# A nanobody against a DUF1499 protein, mutation by mutation

A lone tryptophan marks the surface we are about to explore. It belongs to our target, a DUF1499 domain-containing protein from Balneolaceae, and it shares the site with largely hydrophobic loops and an arginine-rich helix.

Here is the target sequence, possibly one domain of the full protein: MTSSKVKHPLPPCPKTPNCIRTSETFEAGLEKVYESFTHVFDEEAHEWEVIDPKRIELHAVYRIPVFGWKDDVDVIMEESGGSTTVYIRSASREGAYDLGVNKRRANRILKKVTEAISE

And here is our starting binder, a nanobody: EVQLVESGGGVVQPGGSLRLSCAASGFTFNDYVMYWYRQAAGIERELIASINSEGSAAYVDSVKGRFTISRDNSENTMYLQMNSLRAEDTGLYYCAALDEELLDLEGAEGFLYWGQGTLVTVSS

In silico complex, binder last:
């Protein structure tokens, strides 16, 4: 029996509110989705890099300038059938509370990618 | 025009309590993270507490367990309850505000709104 449960390849979040782990499927090929993510990271992230040279895993560091905190954003992309599924995790490096930043960031990134693909 | 107006400062003995208020106008309060900063003489202004629009708060270690930040979104007002005050808590206390959408973006510090400060003196 096939279930809609697809194992998320990124680590689960701890129970604290300073981590979000989610996924979204875009009706676009890997290259377009990848380019959209790199553009968002170029605009927003403190730094970012490709973990896999085949461009299927990205890591970005975001800063919270008022606090000097750093958060990690990890992205894995999987293409299937002309669509691309993105797995994303955004988490603070320290503490238990993040003022809602990680959830807001993940939603903002995914929204920006959706808008870029629809152009 | 954006305004942040602090009140509630005063002179208090060590171990005492004060409650600060920050009245805000000129922006959509519910879209902003609110902050308390303090500045002792000869020292850079330091962040001590923050609270997002939903009431989630964060504190620096030196005030945890003694200070409580809160907000009343219906009154556009933020508060700082300061208990167990110490001489090193003496300083000018500032209210500050930042649009929540800017929190994790480079250059965000340049978009903070600031109040003029209220003075807290803890002396025996």
């Amino acid at each position: 029996m096939t279930s809609s449960k697809v194992k998320h390849p990124l680590p689960p979040c701890p129970k604290t509110p300073n981590c979000i782990r989610t996924s979204e499927t875009f009706e676009a090929g890997l290259e377009k989705v990848y380019e959209s993510f790199t553009h968002v990271f170029d605009e927003e992230a403190h730094e970012w890099e490709v973990i896999d040279p085949k461009r299927i895993e990205l890591h970005a560091v975001y800063r919270i300038p008022v606090f000097g905190w750093k958060d990690d954003v990890d992205v894995i992309m999987e293409e299937s059938g002309g669509s691309t599924t993105v797995y994303i995790r955004s988490a603070s490096r320290e503490g238990a509370y993040d003022l809602g930043v990680n959830k807001r960031r993940a939603n903002r990134i995914l929204k920006k990618v959706t808008e870029a693909i629809s152009e | 025009e954006v305004q942040l107006v602090e009140s509630g400062g005063g002179v208090v003995q060590p171990g005492g309590s004060l409650r600060l208020s920050c009245a805000a106008s000129g922006f959509t309060f519910n879209d902003y993270v609110m902050y308390w900063y303090r500045q002792a003489a000869g020292i850079e202004r330091e962040l001590i507490a923050s609270i997002n629009s939903e009431g989630s708060a964060a504190y620096v270690d030196s005030v945890k367990g003694r200070f409580t930040i809160s907000r009343d979104n219906s009154e556009n007002t933020m508060y700082l309850q300061m208990n167990s005050l110490r001489a090193e808590d003496t300083g000018l206390y500032y209210c500050a505000a930042l649009d929540e959408e800017l929190l994790d973006l480079e250059g965000a510090e340049g978009f903070l709104y600031w109040g003029q400060g209220t003075l807290v003196t803890v002396s025996s």

Every structure and binding outcome here is a computed prediction, and none comes from an experiment. Residues are numbered sequentially along each chain, not by an antibody scheme. Each mutant is made from, and compared with, the best design so far, which we call the working design.

## Aspartate in place of Glu101

We begin in the binder's CDR3 loop, putting aspartate in place of Glu101, which only grazes the target's Arg104 and Arg108. Predicted binding is essentially unchanged, so we keep the glutamate. Aspartate grazes the same arginines, suggesting that a shorter acid does this light job equally well.

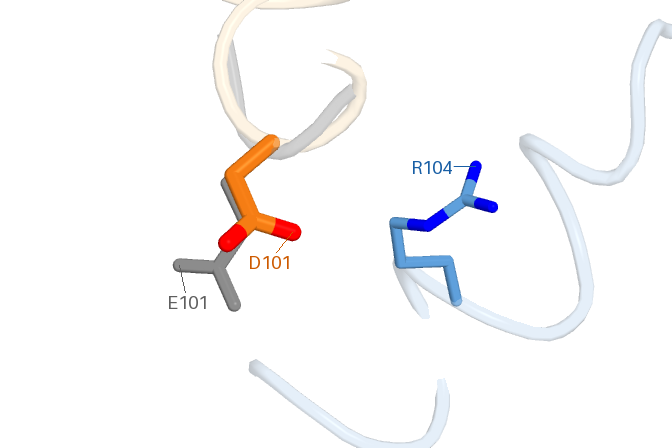
Aspartate (orange) in place of the binder's Glu101 (gray), with the target's Arg104 (blue). The close-ups each come from a single predicted structure, whose polar contacts are dashed; the text goes by what most predictions agree on, which may be fewer bonds.

## Lysine in place of Asp104

The binder's Asp104 rests against target Val101 and Arg105 and forms salt bridges with Arg105 and Arg108. With lysine there, the mutant is predicted to bind far worse. It cannot be placed reliably on the target, probably because reversing the charge turns attraction to the arginines into repulsion.

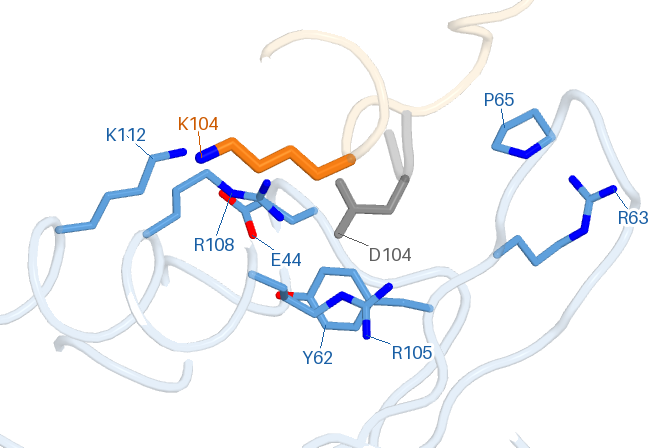
Lysine in place of Asp104, overlaid on the earlier design's pose, near target Tyr62, Arg63, Arg105 and Arg108.

## Isoleucine in place of Ala58, phenylalanine in place of Glu109

Now we pair isoleucine in place of Ala58, in CDR2, with phenylalanine in place of Glu109, in CDR3. The alanine hardly reaches target Leu99, while the glutamate lies against target Pro65. This mutant is predicted to bind far better and becomes the working design.

Ile58 nestles among the target's Phe67, Trp69, Tyr97 and Leu99. Phe109 meets target Val66, and binder Tyr35 loses contact with Phe67. Burying more hydrophobic surface is the likely benefit, though this comparison cannot divide the credit between the mutations.

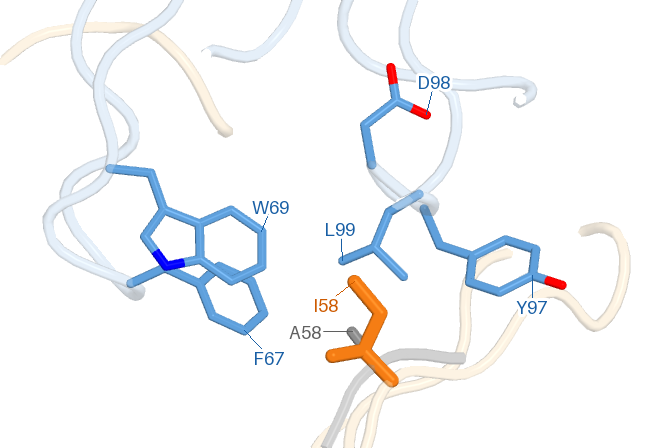
Isoleucine in place of Ala58, with target Phe67, Trp69, Tyr97, Asp98 and Leu99.

## Lysine in place of Asp104, methionine in place of Leu105

Here lysine replaces Asp104, the partner of target Arg105 and Arg108, and methionine replaces Leu105, which leans on target Glu44. The prediction is far worse binding, with no dependable binding geometry. Since the lysine is damaging by itself in the starting design, it may be explanation enough, and the methionine's effect stays unknown.

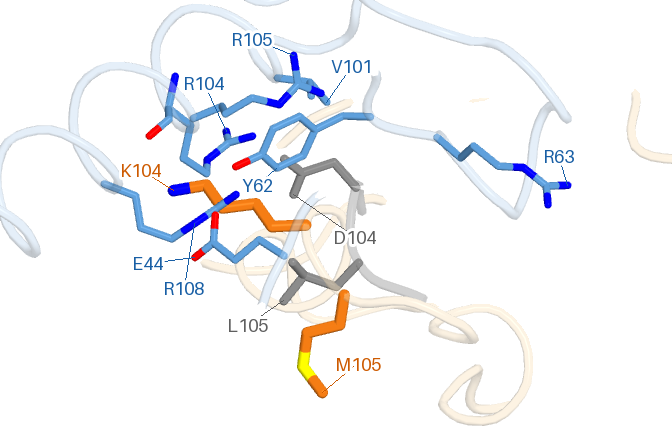
Lysine in place of Asp104 and methionine in place of Leu105, overlaid on the earlier design's pose, near target Glu44, Arg105 and Arg108.

## Threonine in place of Asp104

Suppose we exchange Asp104, with its salt bridges to the target's helix, for a neutral threonine. This mutant is predicted to bind far worse, and its position on the target is uncertain. Threonine adds no positive charge, so losing the carboxylate appears costly in itself.

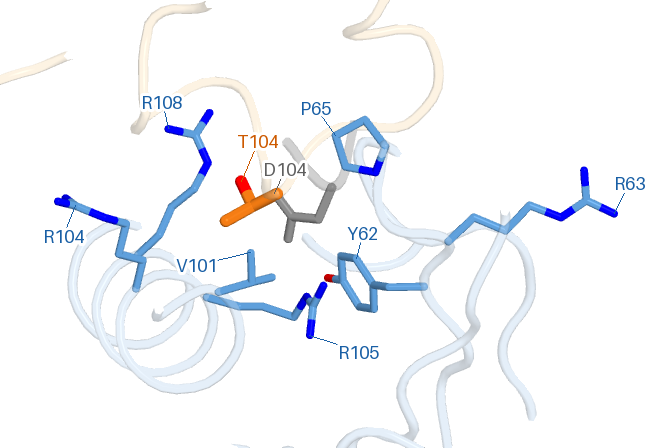
Threonine in place of Asp104, with target Val101, Arg104, Arg105 and Arg108.

## Serine in place of Asp104

Serine offers a smaller, unbranched side chain where Asp104 meets target Arg105 and Arg108. Again predicted binding is far worse, and no trustworthy complex emerges. Threonine's branching is therefore unlikely to be the whole problem. A hydroxyl seems unable to stand in for a negative charge.

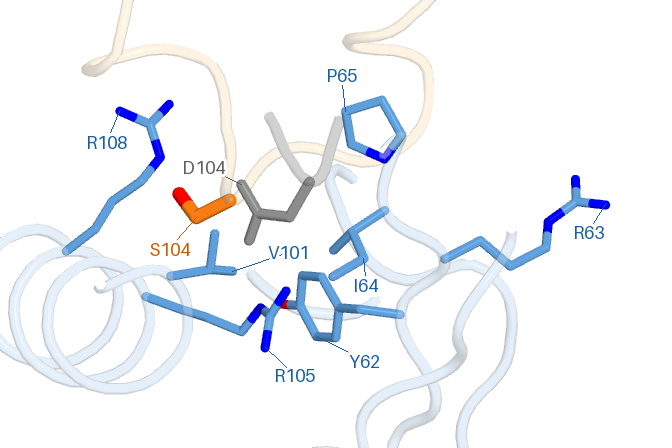
Serine in place of Asp104, with target Tyr62, Val101, Arg105 and Arg108.

## Threonine in place of Glu106

Further along CDR3, threonine replaces Glu106, which in the working design only brushes target His46 and Arg63. The mutant is predicted to bind far worse and has no reliable placement. Such light contacts do not explain so large a loss. In the starting model, however, Glu106 has a hydrogen bond to His46 and a salt bridge with Arg63, so its charge and reach may matter.

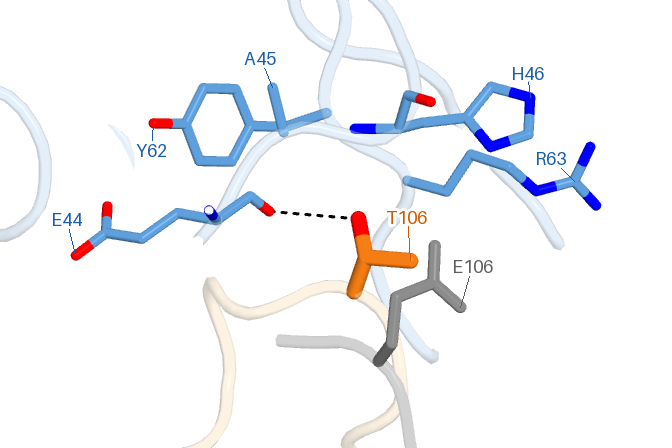
Threonine in place of Glu106, with target Glu44, His46, Tyr62 and Arg63.

## Aspartate in place of Asn52

Over in CDR2, Asn52 sits against target Leu99 and hydrogen-bonds to its backbone. Put in aspartate, of nearly the same shape, and the nanobody is predicted to bind far worse. Asp52 merely skims target Leu99 and Gly100, and the hydrogen bond is gone. The likely reason is that an amide can donate a hydrogen bond, whereas a carboxylate cannot.

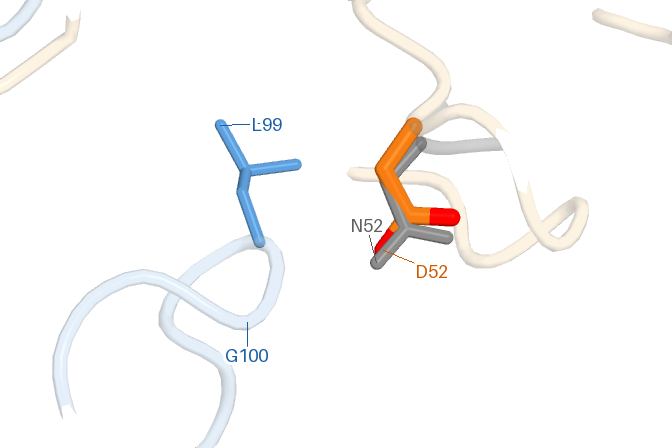
Aspartate in place of Asn52, with target Leu99 and Gly100.

## Glycine in place of Ile58

Next comes glycine in place of Ile58, which contacts target Phe67, Trp69, Tyr97 and Leu99. Far worse binding is predicted, without a convincing arrangement of the two proteins. Glycine presumably leaves that hydrophobic patch uncovered, and it may also loosen the binder's backbone.

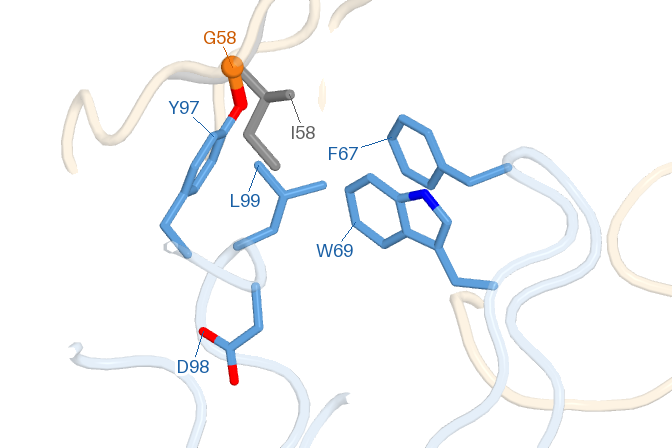
Glycine in place of Ile58, with target Phe67, Trp69, Tyr97 and Leu99.

## Phenylalanine in place of Ser50

Ser50, also in CDR2, makes only glancing contact with target Phe67 and Leu99. With phenylalanine in its place, the mutant is predicted to bind worse.

The ring does press against both residues, and binder Leu103 and Glu106 gain contact with target Ile64 and His46, respectively. But packing is lost between binder Asn52 and target Leu99, Ile58 and target Tyr97, and Leu103 and target Val101. The added bulk seems to disturb more than it contributes.

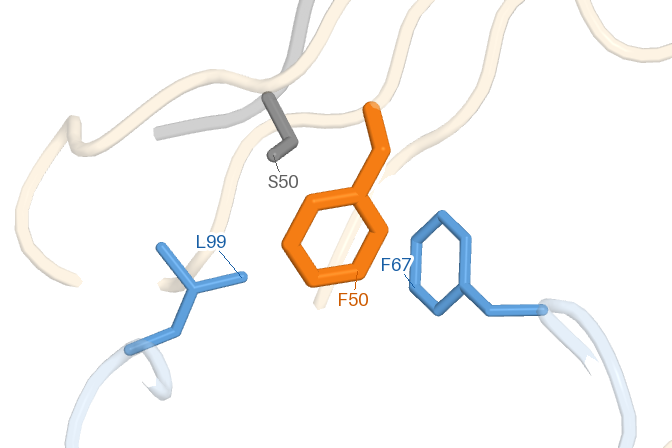
Phenylalanine in place of Ser50, with target Phe67 and Leu99.

## Valine in place of Asn52

We return to Asn52, which both touches target Leu99 and bonds to its backbone, and try valine. This mutant is predicted to bind far worse. Valine preserves the packing against Leu99 but loses the hydrogen bond. Taken with the aspartate result, that points to the bond as asparagine's important contribution.

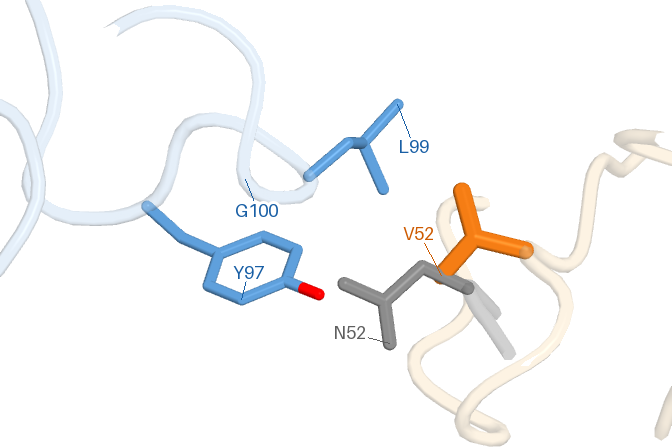
Valine in place of Asn52, with target Tyr97, Leu99 and Gly100.

## Aspartate in place of Glu101, in a new background

In the current working design, Glu101 lies against target Arg104, and once more we shorten it to aspartate. The mutant is predicted to bind about as well, and the glutamate stays. Asp101 makes only faint contact with target Arg104 and Arg108, so close packing here appears to add little.

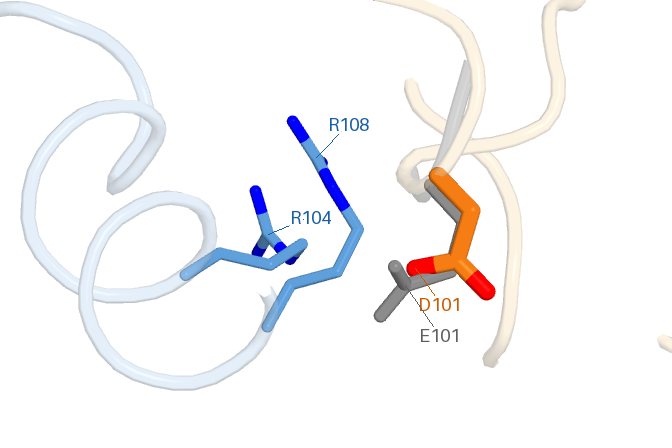
Aspartate in place of Glu101, with target Arg104 and Arg108.

## Tyrosine in place of both Leu103 and Glu106

Now tyrosines replace Leu103, which touches target Val101, and Glu106, which lightly meets target His46 and Arg63. Predicted binding is far worse, and the complex is too uncertain to read contacts from. Crowding by the rings or loss of the acid could be responsible, but we cannot separate the mutations.

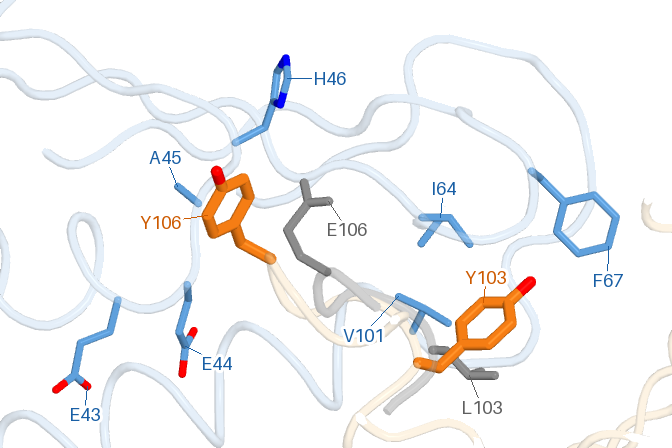
Tyrosine in place of Leu103 and Glu106, with target Glu44, His46, Ile64, Phe67 and Val101.

## Isoleucine in place of Leu103

What about exchanging Leu103, beside target Val101, for its isomer isoleucine? The mutant is predicted to bind better, and we carry it forward as the working design. Ile103 keeps the Val101 contact and also reaches target Ile64, while binder Ile58 picks up target Asp98. Branching closer to the backbone may improve the fit without adding volume.

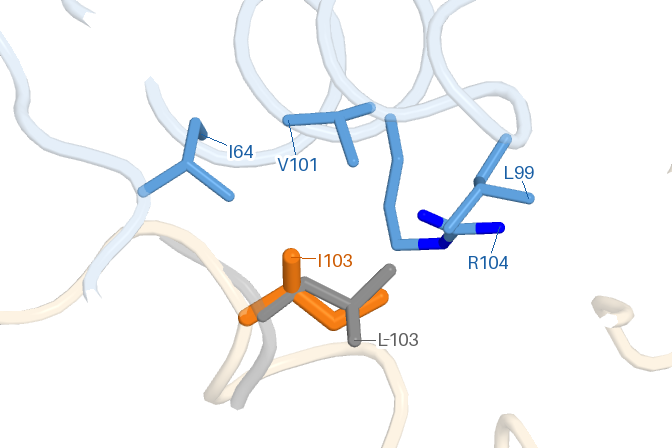
Isoleucine in place of Leu103, with target Ile64, Leu99, Val101 and Arg104.

## Tryptophan in place of Ser50, aspartate in place of Glu100

Here tryptophan replaces Ser50, which now rests on target Leu99, and aspartate replaces Glu100, which forms a salt bridge with target Arg104. Together they give a mutant predicted to bind far worse.

Trp50 contacts target Ile64, Phe67, Trp69 and Leu99, and Asp100 retains the salt bridge. Yet binder Ile58 parts from target Tyr97 and Asp98, and Glu101 from target Arg104. As with phenylalanine, a large ring at position 50 may displace its neighbours, although the aspartate could share the blame.

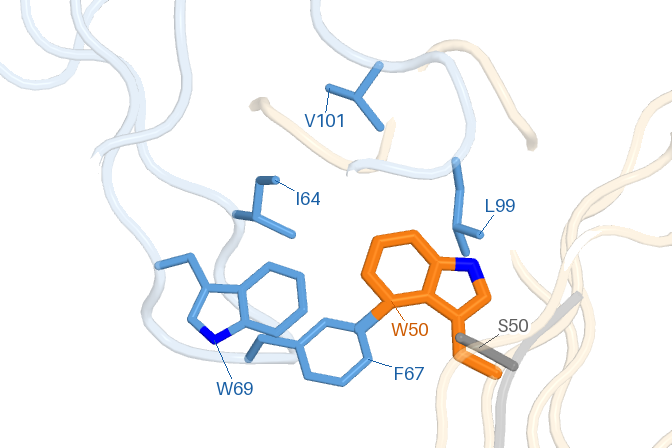
Tryptophan in place of Ser50, with target Ile64, Phe67, Trp69, Leu99 and Val101.

## Glycine in place of Ser56

Ser56 in CDR2 is just within reach of target Leu99. With glycine there, the nanobody is predicted to bind better, giving us a new working design. Gly56 itself only grazes target Tyr97 and Leu99, but binder Asn52 gains a hydrogen bond to Tyr97. The benefit is plausibly indirect, with glycine giving the loop room or flexibility to position Asn52.

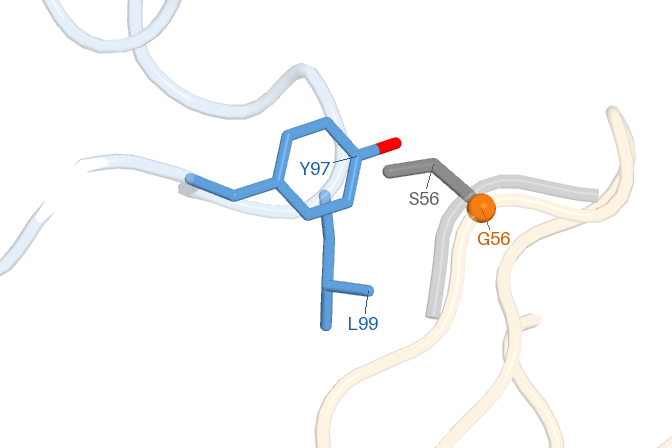
Glycine in place of Ser56, with target Tyr97 and Leu99.

## Alanine in place of Ile58

We now restore the original alanine in place of Ile58, which still lies among target Phe67, Trp69, Tyr97 and Leu99. The result is predicted to bind far worse. Alanine reaches only Leu99, and packing is also lost between binder Glu101 and target Arg104 and between Asp104 and target Tyr62. Because Phe109 stays put, this isolates the value of Ile58, which probably lies in covering the aromatic patch.

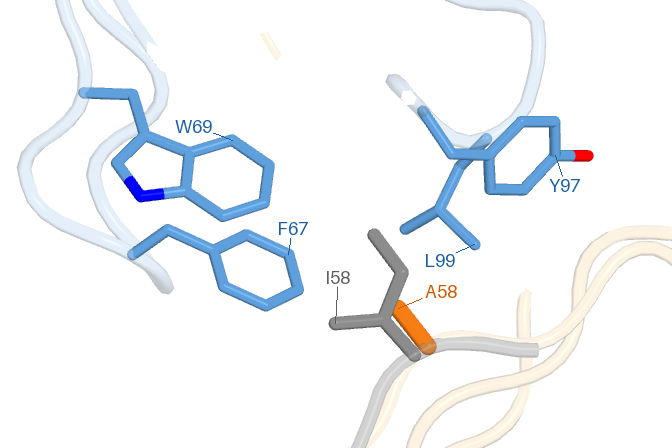
Alanine in place of Ile58, with target Phe67, Trp69, Tyr97 and Leu99.

## Arginine in place of Asp104

In the working design, Asp104 touches target Tyr62, Val101 and Arg105 and keeps its salt bridges to Arg105 and Arg108. Substituting arginine gives far worse predicted binding and no credible placement. As with lysine, the likely cause is lost salt bridges together with repulsion between like charges.

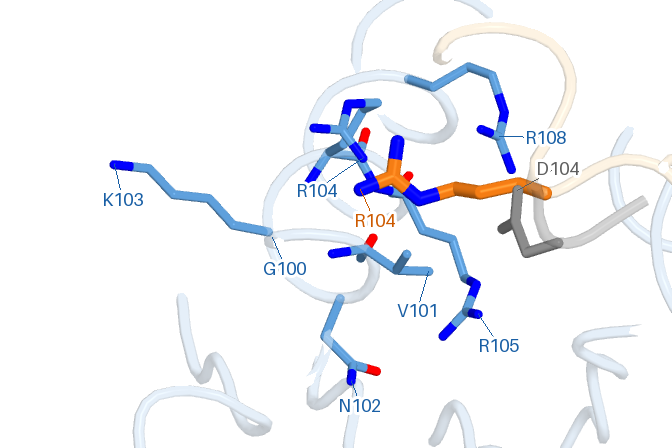
Arginine in place of Asp104, overlaid on the earlier design's pose, near target Val101, Arg104, Arg105 and Arg108.

## Gly56, Ile58, Ile103 and Phe109 together

The best design overall carries glycine in place of Ser56, isoleucine in place of Ala58 and of Leu103, and phenylalanine in place of Glu109. It is predicted to bind far better than the starting nanobody, and its interface is modelled with confidence.

Here is its sequence: EVQLVESGGGVVQPGGSLRLSCAASGFTFNDYVMYWYRQAAGIERELIASINSEGGAIYVDSVKGRFTISRDNSENTMYLQMNSLRAEDTGLYYCAALDEELIDLEGAFGFLYWGQGTLVTVSS

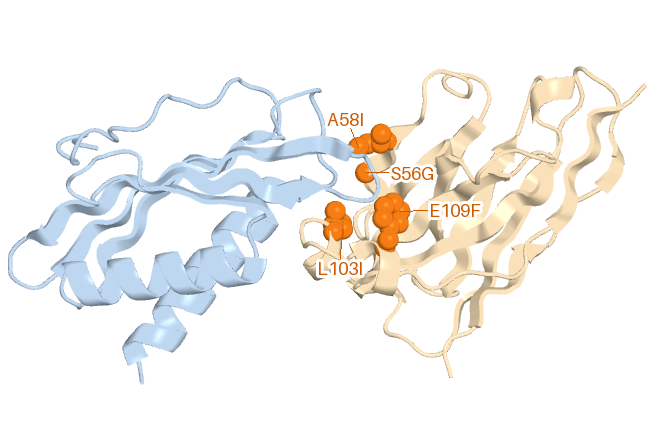
The whole final complex, with the target in pale blue, the binder in pale orange and the side chains that differ from the start as orange spheres.

So what does this target want? On the CDR2 side, the predictions favor a substantial hydrophobic side chain at binder position 58, where isoleucine covers the target's Phe67, Trp69, Tyr97 and Leu99. They favor asparagine at 52, hydrogen-bonded to target Tyr97 and the Leu99 backbone, with glycine at 56 and a small residue at 50.

In CDR3, they favor acids facing the target's arginines. The clearest case is Asp104, paired with target Arg105 and Arg108, followed by Glu106, paired with target His46 and Arg63. Glu100 bridges to target Arg104 but is never mutated alone, and either acid serves at 101. Isoleucine is preferred to leucine at 103, beside target Val101. Phe109 covers target Pro65 and Val66, though its own contribution is untested.

The predictions argue against neutral or positive replacements for Asp104, giving up the acid at 106 or the amide at 52, shrinking Ile58, and putting a large ring at 50, where new contacts come at the expense of existing ones.